# A minibinder interface with Chryseobacterium DinB

The binder covered one helical face of the damage-inducible protein DinB from Chryseobacterium, together with neighbouring loops. This surface mixed aromatic and aliphatic side chains with polar and charged groups.

Target sequence: METPLQLANRFREVYLNGEWVVYTNYKTQLSETGREVLIKKVEDLNTIESIAFHIHYYVHGVLNVLEGGTLDISDKYSFDFPPTKSGEEWKSFLTTFISDCEKFADIIEKMSDEDLDGDFSENRYGSKRKNINALIEHGYYHLGQIILIKKLIK

Starting binder, 89 residues: GKDYFDASELKALFLQVKMVIEENREDTKDLKEELESIDLKGMDNNEKAKEEVKEIIKKEKDKLVEALASFFGEKDAKEFEKLVELVLS

This is the structural model for those sequences.
Amino acid sequence: METPLQLANRFREVYLNGEWVVYTNYKTQLSETGREVLIKKVEDLNTIESIAFHIHYYVHGVLNVLEGGTLDISDKYSFDFPPTKSGEEWKSFLTTFISDCEKFADIIEKMSDEDLDGDFSENRYGSKRKNINALIEHGYYHLGQIILIKKLIK
Amino acid sequence: GKDYFDASELKALFLQVKMVIEENREDTKDLKEELESIDLKGMDNNEKAKEEVKEIIKKEKDKLVEALASFFGEKDAKEFEKLVELVLS
């Protein structure tokens, strides 16, 4: 059975520091990509910036629940974000994104197995462990999407 | 033309495909086994490995799109389908 530390490190791998499975992570990709690439529209695909907002929406929503709040997110609004107006706005978002991911992993690491296997929200969405795993899987999917979009822009 | 897609792009495609290939999904079981047989390490500039992954994705695209729609929803499935079209064209 996966321990809280092992689960936290899998989250860190996709979001903050991974170089093993996919040789990259969100922090690296979003920090090292120039804003002109982040906002570039390729055909009818989402921009990398929009995908980053989308991923953060779920990380922040799940984090809120882990901190004792309510589940305030919905799939129909998960891409409903205005683009940033400047590089400074983007850097502010990115700082928040990274900080939320670091806090998220730190919280998971300190949870007991009983906490992780406890109900996520109102007996409607399964366990906290299930929802954290969903963030990891959804995170890998969109990370791959970002990498491919960057290649198409060249 | 230029070759914009290398081992990094194949790793990205593999990541997306891996997300739709879960151990207990019967509709993607054969695809999962084929992809797991490919050694992703050392794929940089490996044209044979690149073509193997591309052929598998072309062959199984509709199953991948359907599985992705079931797991992440129709919007993600349509984005994946369009992205695959652009990458493999």
């Amino acid at each position: 059975m996966e321990t809280p530390l092992q689960l936290a490190n899998r989250f860190r791998e996709v979001y903050l520091n991974g170089e093993w499975v996919v040789y990259t992570n969100y922090k690296t990709q979003l920090s090292e990509t120039g804003r002109e690439v982040l906002i570039k529209k390729v055909e009818d695909l989402n921009t990398i910036e929009s995908i980053a907002f989308h991923i953060h929406y779920y990380v922040h929503g799940v984090l809120n629940v882990l901190e004792g709040g309510t589940l305030d997110i919905s799939d129909k609004y998960s891409f409903d974000f205005p683009p940033t107006k400047s590089g400074e706005e983007w850097k502010s978002f990115l700082t928040t994104f990274i900080s939320d991911c670091e806090k998220f992993a730190d919280i998971i690491e300190k949870m007991s197995d009983e906490d992780l296997d406890g109900d996520f929200s109102e007996n409607r969405y399964g366990s906290k462990r299930k929802n954290i795993n969903a963030l990891i899987e959804h995170g890998y999917y969109h990370l791959g999407q970002i990498i491919l979009i960057k290649k198409l822009i060249k | 033309g230029k070759d914009y897609f290398d081992a990094s792009e194949l790793k990205a495609l593999f990541l997306q495909v891996k997300m739709v290939i879960e151990e207990n999904r019967e509709d993607t079981k054969d695809l999962k086994e084929e992809l797991e047989s490919i050694d992703l390490k050392g794929m940089d500039n490996n044209e044979k490995a690149k073509e193997e992954v591309k052929e598998i994705i072309k062959k199984e695209k509709d199953k991948l799109v359907e599985a992705l729609a079931s797991f992440f929803g129709e919007k993600d499935a349509k984005e994946f389908e369009k992205l695959v079209e652009l990458v493999l064209s």

All structures were predicted, and every statement about binding was inferred from them rather than measured. Each variant was built on and compared with the template, the best design at that point. Mutations always refer to the binder.

## Helices 1 and 4 and their surroundings

Tyr4→Ala, Asp6→Leu and Leu68→Ala together were expected to leave affinity about the same, and were not kept. Binder Leu6 gained contact with target Val22, whereas Ala68 gave up packing against target Tyr141. Binder Tyr4 had only grazed the surface. The changes may have offset one another or mattered little.

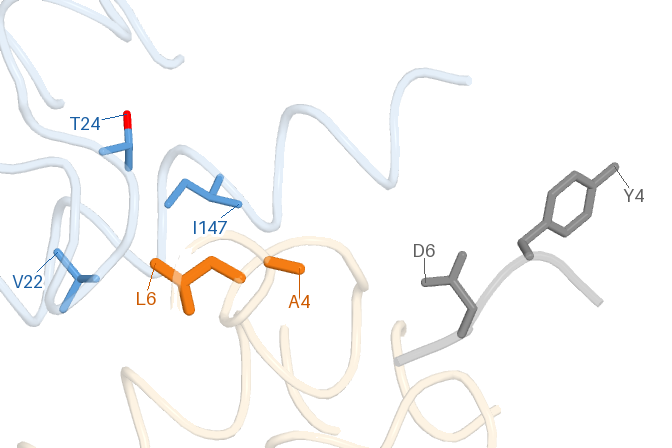
Asp6→Leu and Tyr4→Ala, with the old binder overlaid on the new pose, showing old side chains in gray, new ones in orange and target Val22, Thr24 and Ile147 in blue. In every panel, a dashed line is a polar contact in that particular model; the discussion ignores those that don't recur across predictions.

Gln16→Met with Glu79→Thr was expected to reduce affinity greatly, and gave no reliable model of the complex. Binder Gln16 had rested on target Tyr141 and Gly144, while Glu79 had hydrogen-bonded to target Asn46. Threonine was probably too short to preserve that bonding.

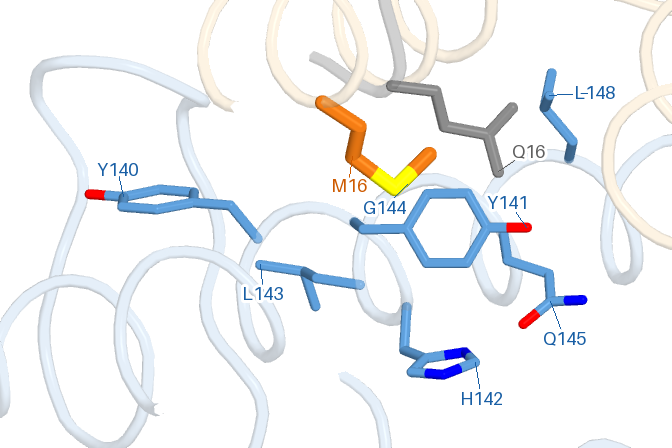
Gln16→Met, overlaid on the template's pose, near target Tyr141, Gly144 and Gln145.

Reduced affinity was also expected from Gln16→Glu, Lys41→Glu and Leu86→Phe. The binder could not be placed with confidence. Possible costs included a new charge beside target Tyr141 and Gly144, and a bulky ring where leucine had met target Glu43, Leu45 and Leu152.

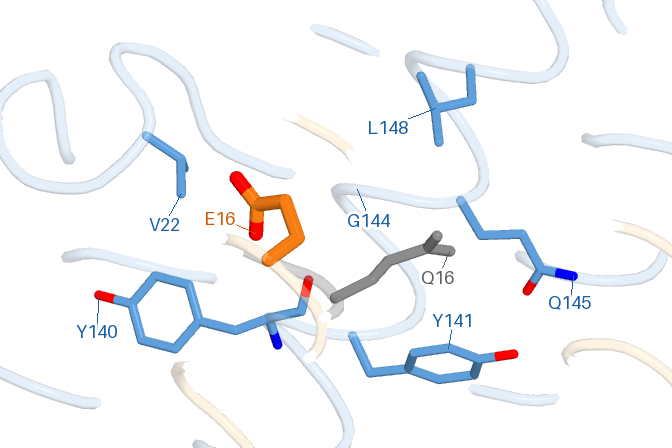
Gln16→Glu with target Val22, Tyr141, Gly144 and Gln145.

Pairing Gln16→Glu with Leu83→His was expected to reduce affinity sharply, again leaving the binding mode uncertain. Binder Leu83 had lain against target Gln145 and Leu148. Both mutations made packed positions more polar, which may have raised the cost of shedding water.

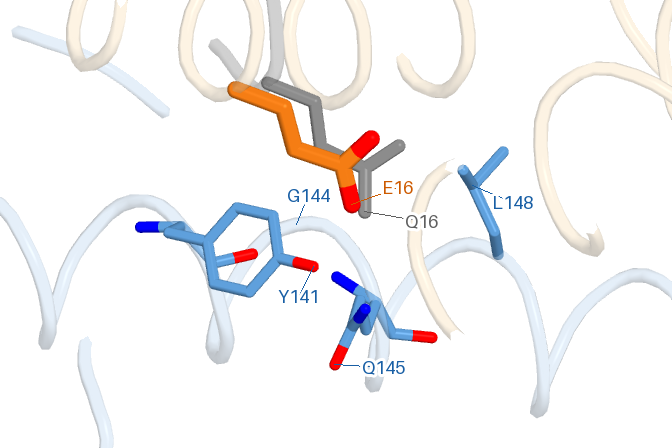
Gln16→Glu with target Tyr141, Gly144, Gln145 and Leu148.

## The binder's N-terminal region

Ser8→Glu with Phe14→Tyr was expected to enhance affinity greatly, and this variant became the template. Binder Ser8 had scarcely reached target Ile147, but the longer glutamate lay against it and formed a salt bridge with target Lys151. Binder position 14 made no persistent contact in this comparison, while Leu15 gained packing against target Leu143 and Gly144. The salt bridge was a plausible contributor, although neither mutation was tested alone.

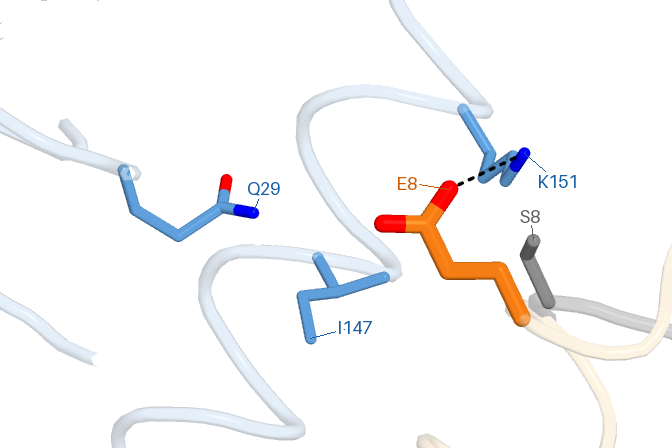
Ser8→Glu with target Gln29, Ile147 and Lys151.

A large reduction in affinity was expected from Asp6→Tyr, Lys11→Ser and Glu79→Phe. In the new template, binder Asp6 had paired with target Lys151, Lys11 had hydrogen-bonded to the backbone of target Val21, and Glu79 had bonded to target Asn46. No dependable pose emerged, but the replacements seemed poorly suited to these polar roles.

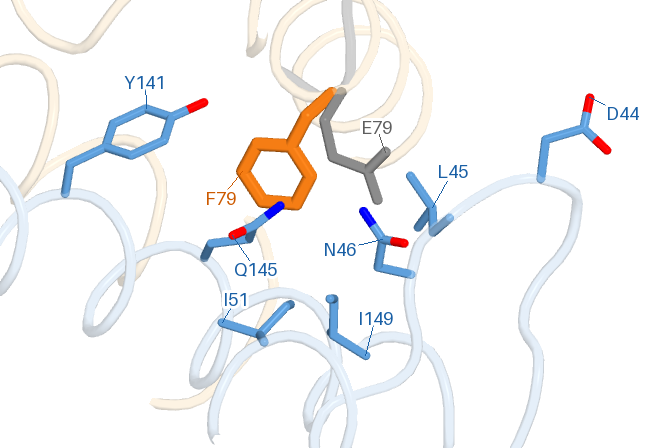
Glu79→Phe, overlaid on the template's pose, near target Leu45, Asn46 and Gln145.

Glu9→Arg with Phe72→Gly was expected to reduce affinity severely, and the binder's placement was unresolved. Glycine removed a ring that had covered target Glu137, His138 and Tyr141, and may have loosened helix 3. Arginine might also have been repelled by target Lys151, which binder Glu9 had brushed.

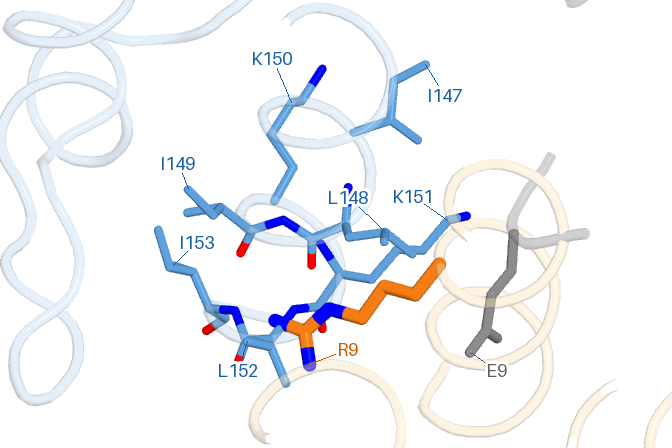
Glu9→Arg, overlaid on the template's pose, near target Leu148, Lys151 and Leu152.

For Lys11→Ser with Ala12→Leu, the expectation was greatly reduced affinity. Serine lost the lysine's contacts with target Val21, Val22 and Tyr23. Binder Ala12 had nestled against target Gly144, Ile147 and Leu148, whereas leucine met target Val22 and Ile147. Binder Leu15 also lost target Leu143 and Gly144, suggesting that the added bulk held the helices apart.

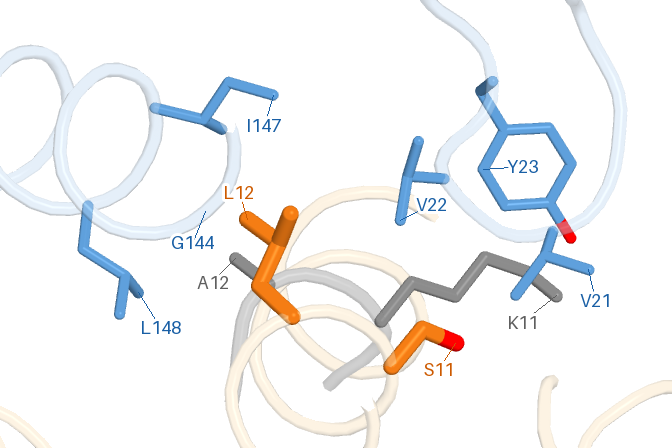
Ala12→Leu and Lys11→Ser with target Val22, Tyr23, Gly144 and Ile147.

## Helix 1 along the target's C-terminal helix

Phe5→Leu with Lys18→Arg was expected to enhance affinity, and both were carried forward. Binder position 5 had no lasting contact before or after. Arginine, like lysine, formed a salt bridge with target Glu137 and leaned on target Tyr140, so the contacts did not explain the gain.

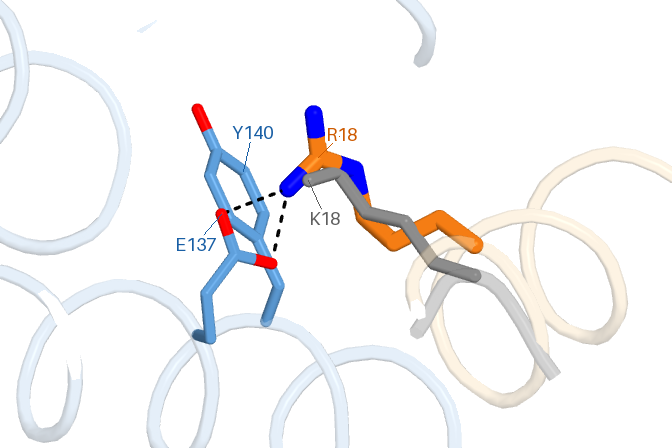
Lys18→Arg with target Glu137 and Tyr140.

Introducing Ala12→Arg and Tyr14→Asp was expected to reduce affinity greatly, and no convincing complex was modelled. Arginine probably could not fit the alanine's space over target Gly144. Aspartate also removed a ring that, in this template, had touched target Val21.

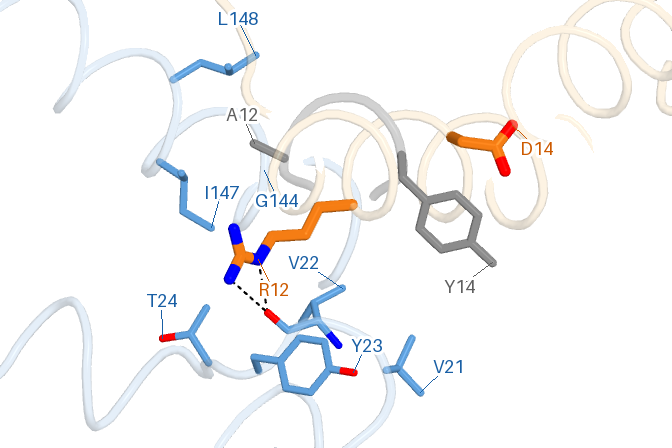
Ala12→Arg and Tyr14→Asp with target Val21, Gly144, Ile147 and Leu148.

Enhanced affinity was expected from Leu15→Met, Glu22→Asn and Leu40→Tyr, which together gave the next template. The flexible methionine retained contact with target Val22, Tyr140, Leu143 and Gly144 and also reached Ile147. Binder Asn22 removed a negative charge near target Glu137, while Tyr40 only skimmed target Val21, where leucine had packed. Fuller hydrophobic packing and weaker repulsion could each have helped.

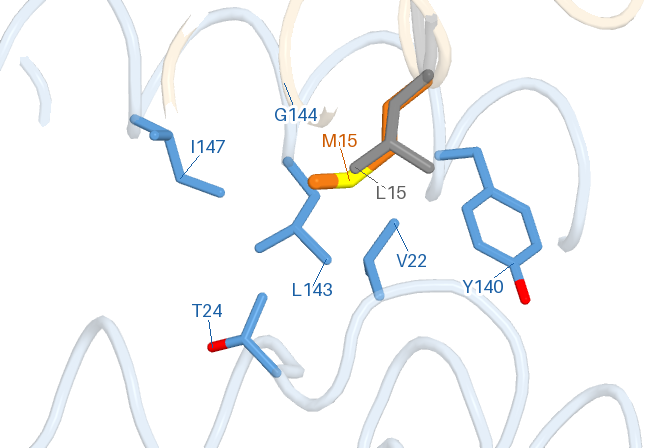
Leu15→Met with target Val22, Tyr140, Leu143, Gly144 and Ile147.

Gln16→Met with Met19→Gly was expected to reduce affinity sharply. Binder Met16 preserved the glutamine's packing but lost its hydrogen bond to the backbone of target Tyr141. Glycine largely withdrew from target Glu137 and may have destabilised helix 1. Elsewhere, binder Asp76 lost its hydrogen bond to target His142.

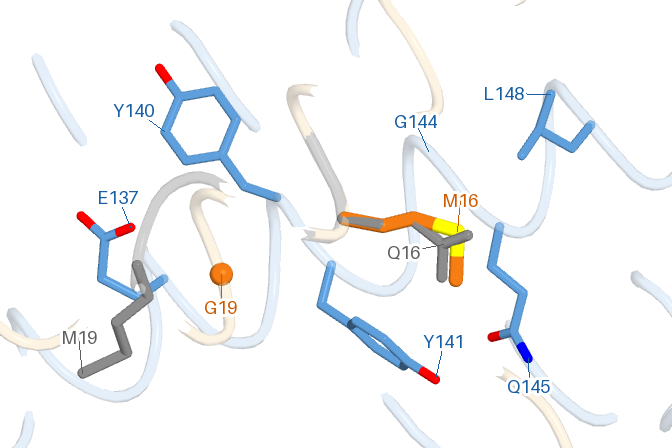
Gln16→Met and Met19→Gly with target Glu137, Tyr141, Gly144 and Gln145.

When Gln16→Met was instead combined with Lys75→Glu, affinity was expected to be essentially unchanged, and the template stood. Binder Met16 again packed against target Tyr141, Gly144 and Gln145 without the hydrogen bond, and binder position 75 stayed clear of the target. That bond therefore appeared dispensable, pointing to Met19→Gly as the likelier cause of the preceding loss.

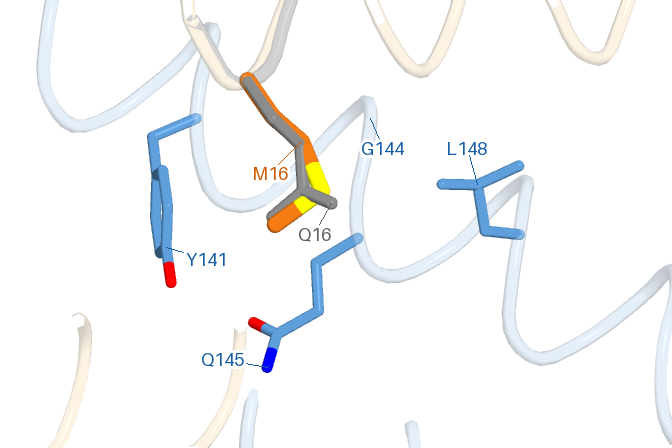
Gln16→Met with target Tyr141, Gly144, Gln145 and Leu148.

## Around target Leu148 and Asn46

Lys2→Phe with Glu9→Ile was expected to reduce affinity. Phenylalanine removed a like charge near target Lys151, and isoleucine maintained packing against target Leu148 and Lys151. However, binder Met15, Lys41 and Leu83 lost contacts with target Ile147, Tyr23 and Leu45, respectively. A shift in the overall fit may have been responsible, as the local contacts offered no explanation.

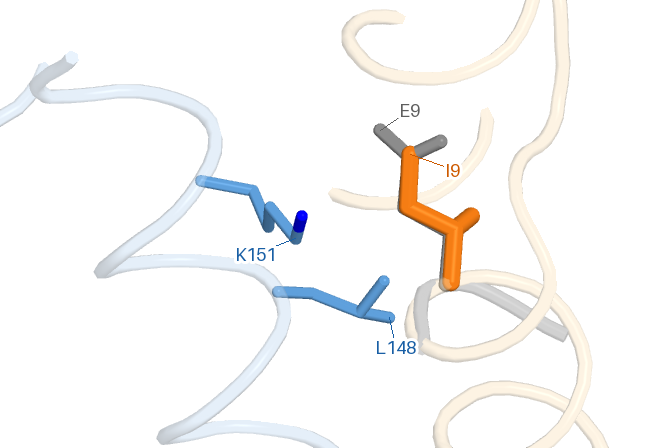
Glu9→Ile with target Leu148 and Lys151.

A steep reduction in affinity was expected from Leu13→Ile with Glu79→Tyr. Binder position 13 remained in marginal contact with target Leu148. Tyrosine still bonded to target Asn46 and reached the backbone of target Asp44, but lacked the glutamate's hydrogen bonds to the target's Asn46 backbone and Gln145. A carboxylate seemed better able to bridge this loop and helix.

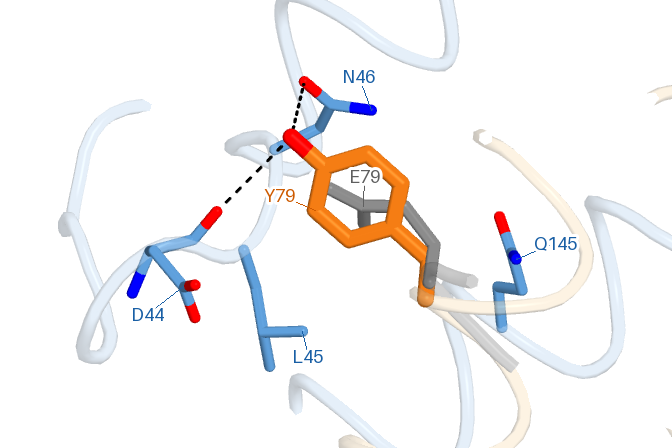
Glu79→Tyr with target Asp44, Leu45, Asn46 and Gln145.

Ala12→Gly with Lys41→Ala was expected to reduce affinity. Glycine made only glancing contact with target Gly144, Ile147 and Leu148. Binder position 41 lost its packing against target Trp20 and its backbone hydrogen bond to target Tyr23, and binder Glu8 no longer paired with target Lys151. Either truncation could have contributed.

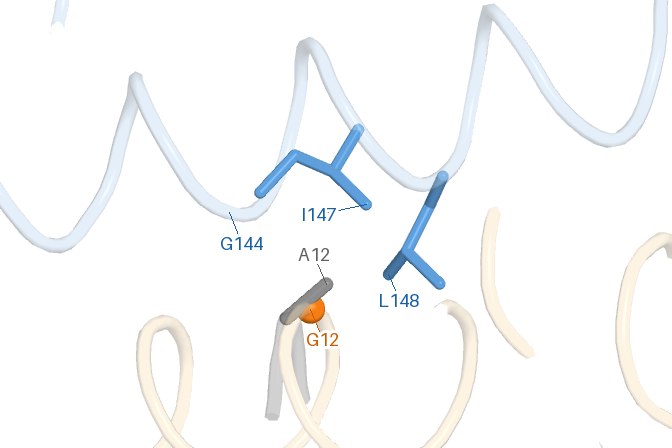
Ala12→Gly with target Gly144, Ile147 and Leu148.

## The whole interface

The best design carried Phe5→Leu, Ser8→Glu, Phe14→Tyr, Leu15→Met, Lys18→Arg, Glu22→Asn and Leu40→Tyr. Together these were expected to enhance affinity greatly over the starting binder, and the interface was modelled with confidence.

Final sequence: GKDYLDAEELKALYMQVRMVINENREDTKDLKEELESIDYKGMDNNEKAKEEVKEIIKKEKDKLVEALASFFGEKDAKEFEKLVELVLS

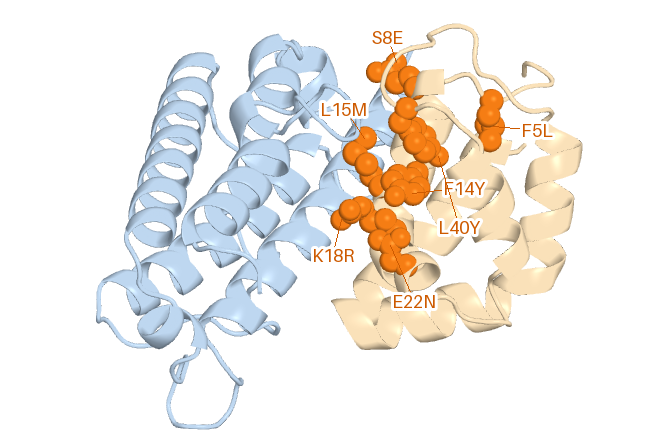
The final complex, with the target in pale blue, the binder in pale orange and side chains that differ from the start as orange spheres.

The predictions favored a close fit of helix 1 over target Gly144, with alanine at binder position 12, a flexible hydrophobic residue at 15 and methionine at 19. Binder position 16 accepted uncharged glutamine or methionine. Complementary charges flanked this core: binder Asp6 and Glu8 faced target Lys151, and binder Arg18 faced target Glu137, with a neutral residue at binder position 22.

On helices 3 and 4, the favored designs kept binder Phe72 and Phe80 against target Tyr141, binder Asp76 near target His138 and His142, and binder Glu79 bonded to target Asn46. Binder Leu83, Leu86 and Val87 covered the hydrophobic patch of target Leu45, Leu148 and Leu152.

The predictions disfavored variants with bulk at binder position 12, glycine at 12, 19 or 72, glutamate at 16, histidine at 83, or any tested replacement of Glu9 or Glu79. Because mutations were always made in combination, these single-position preferences remained inferences.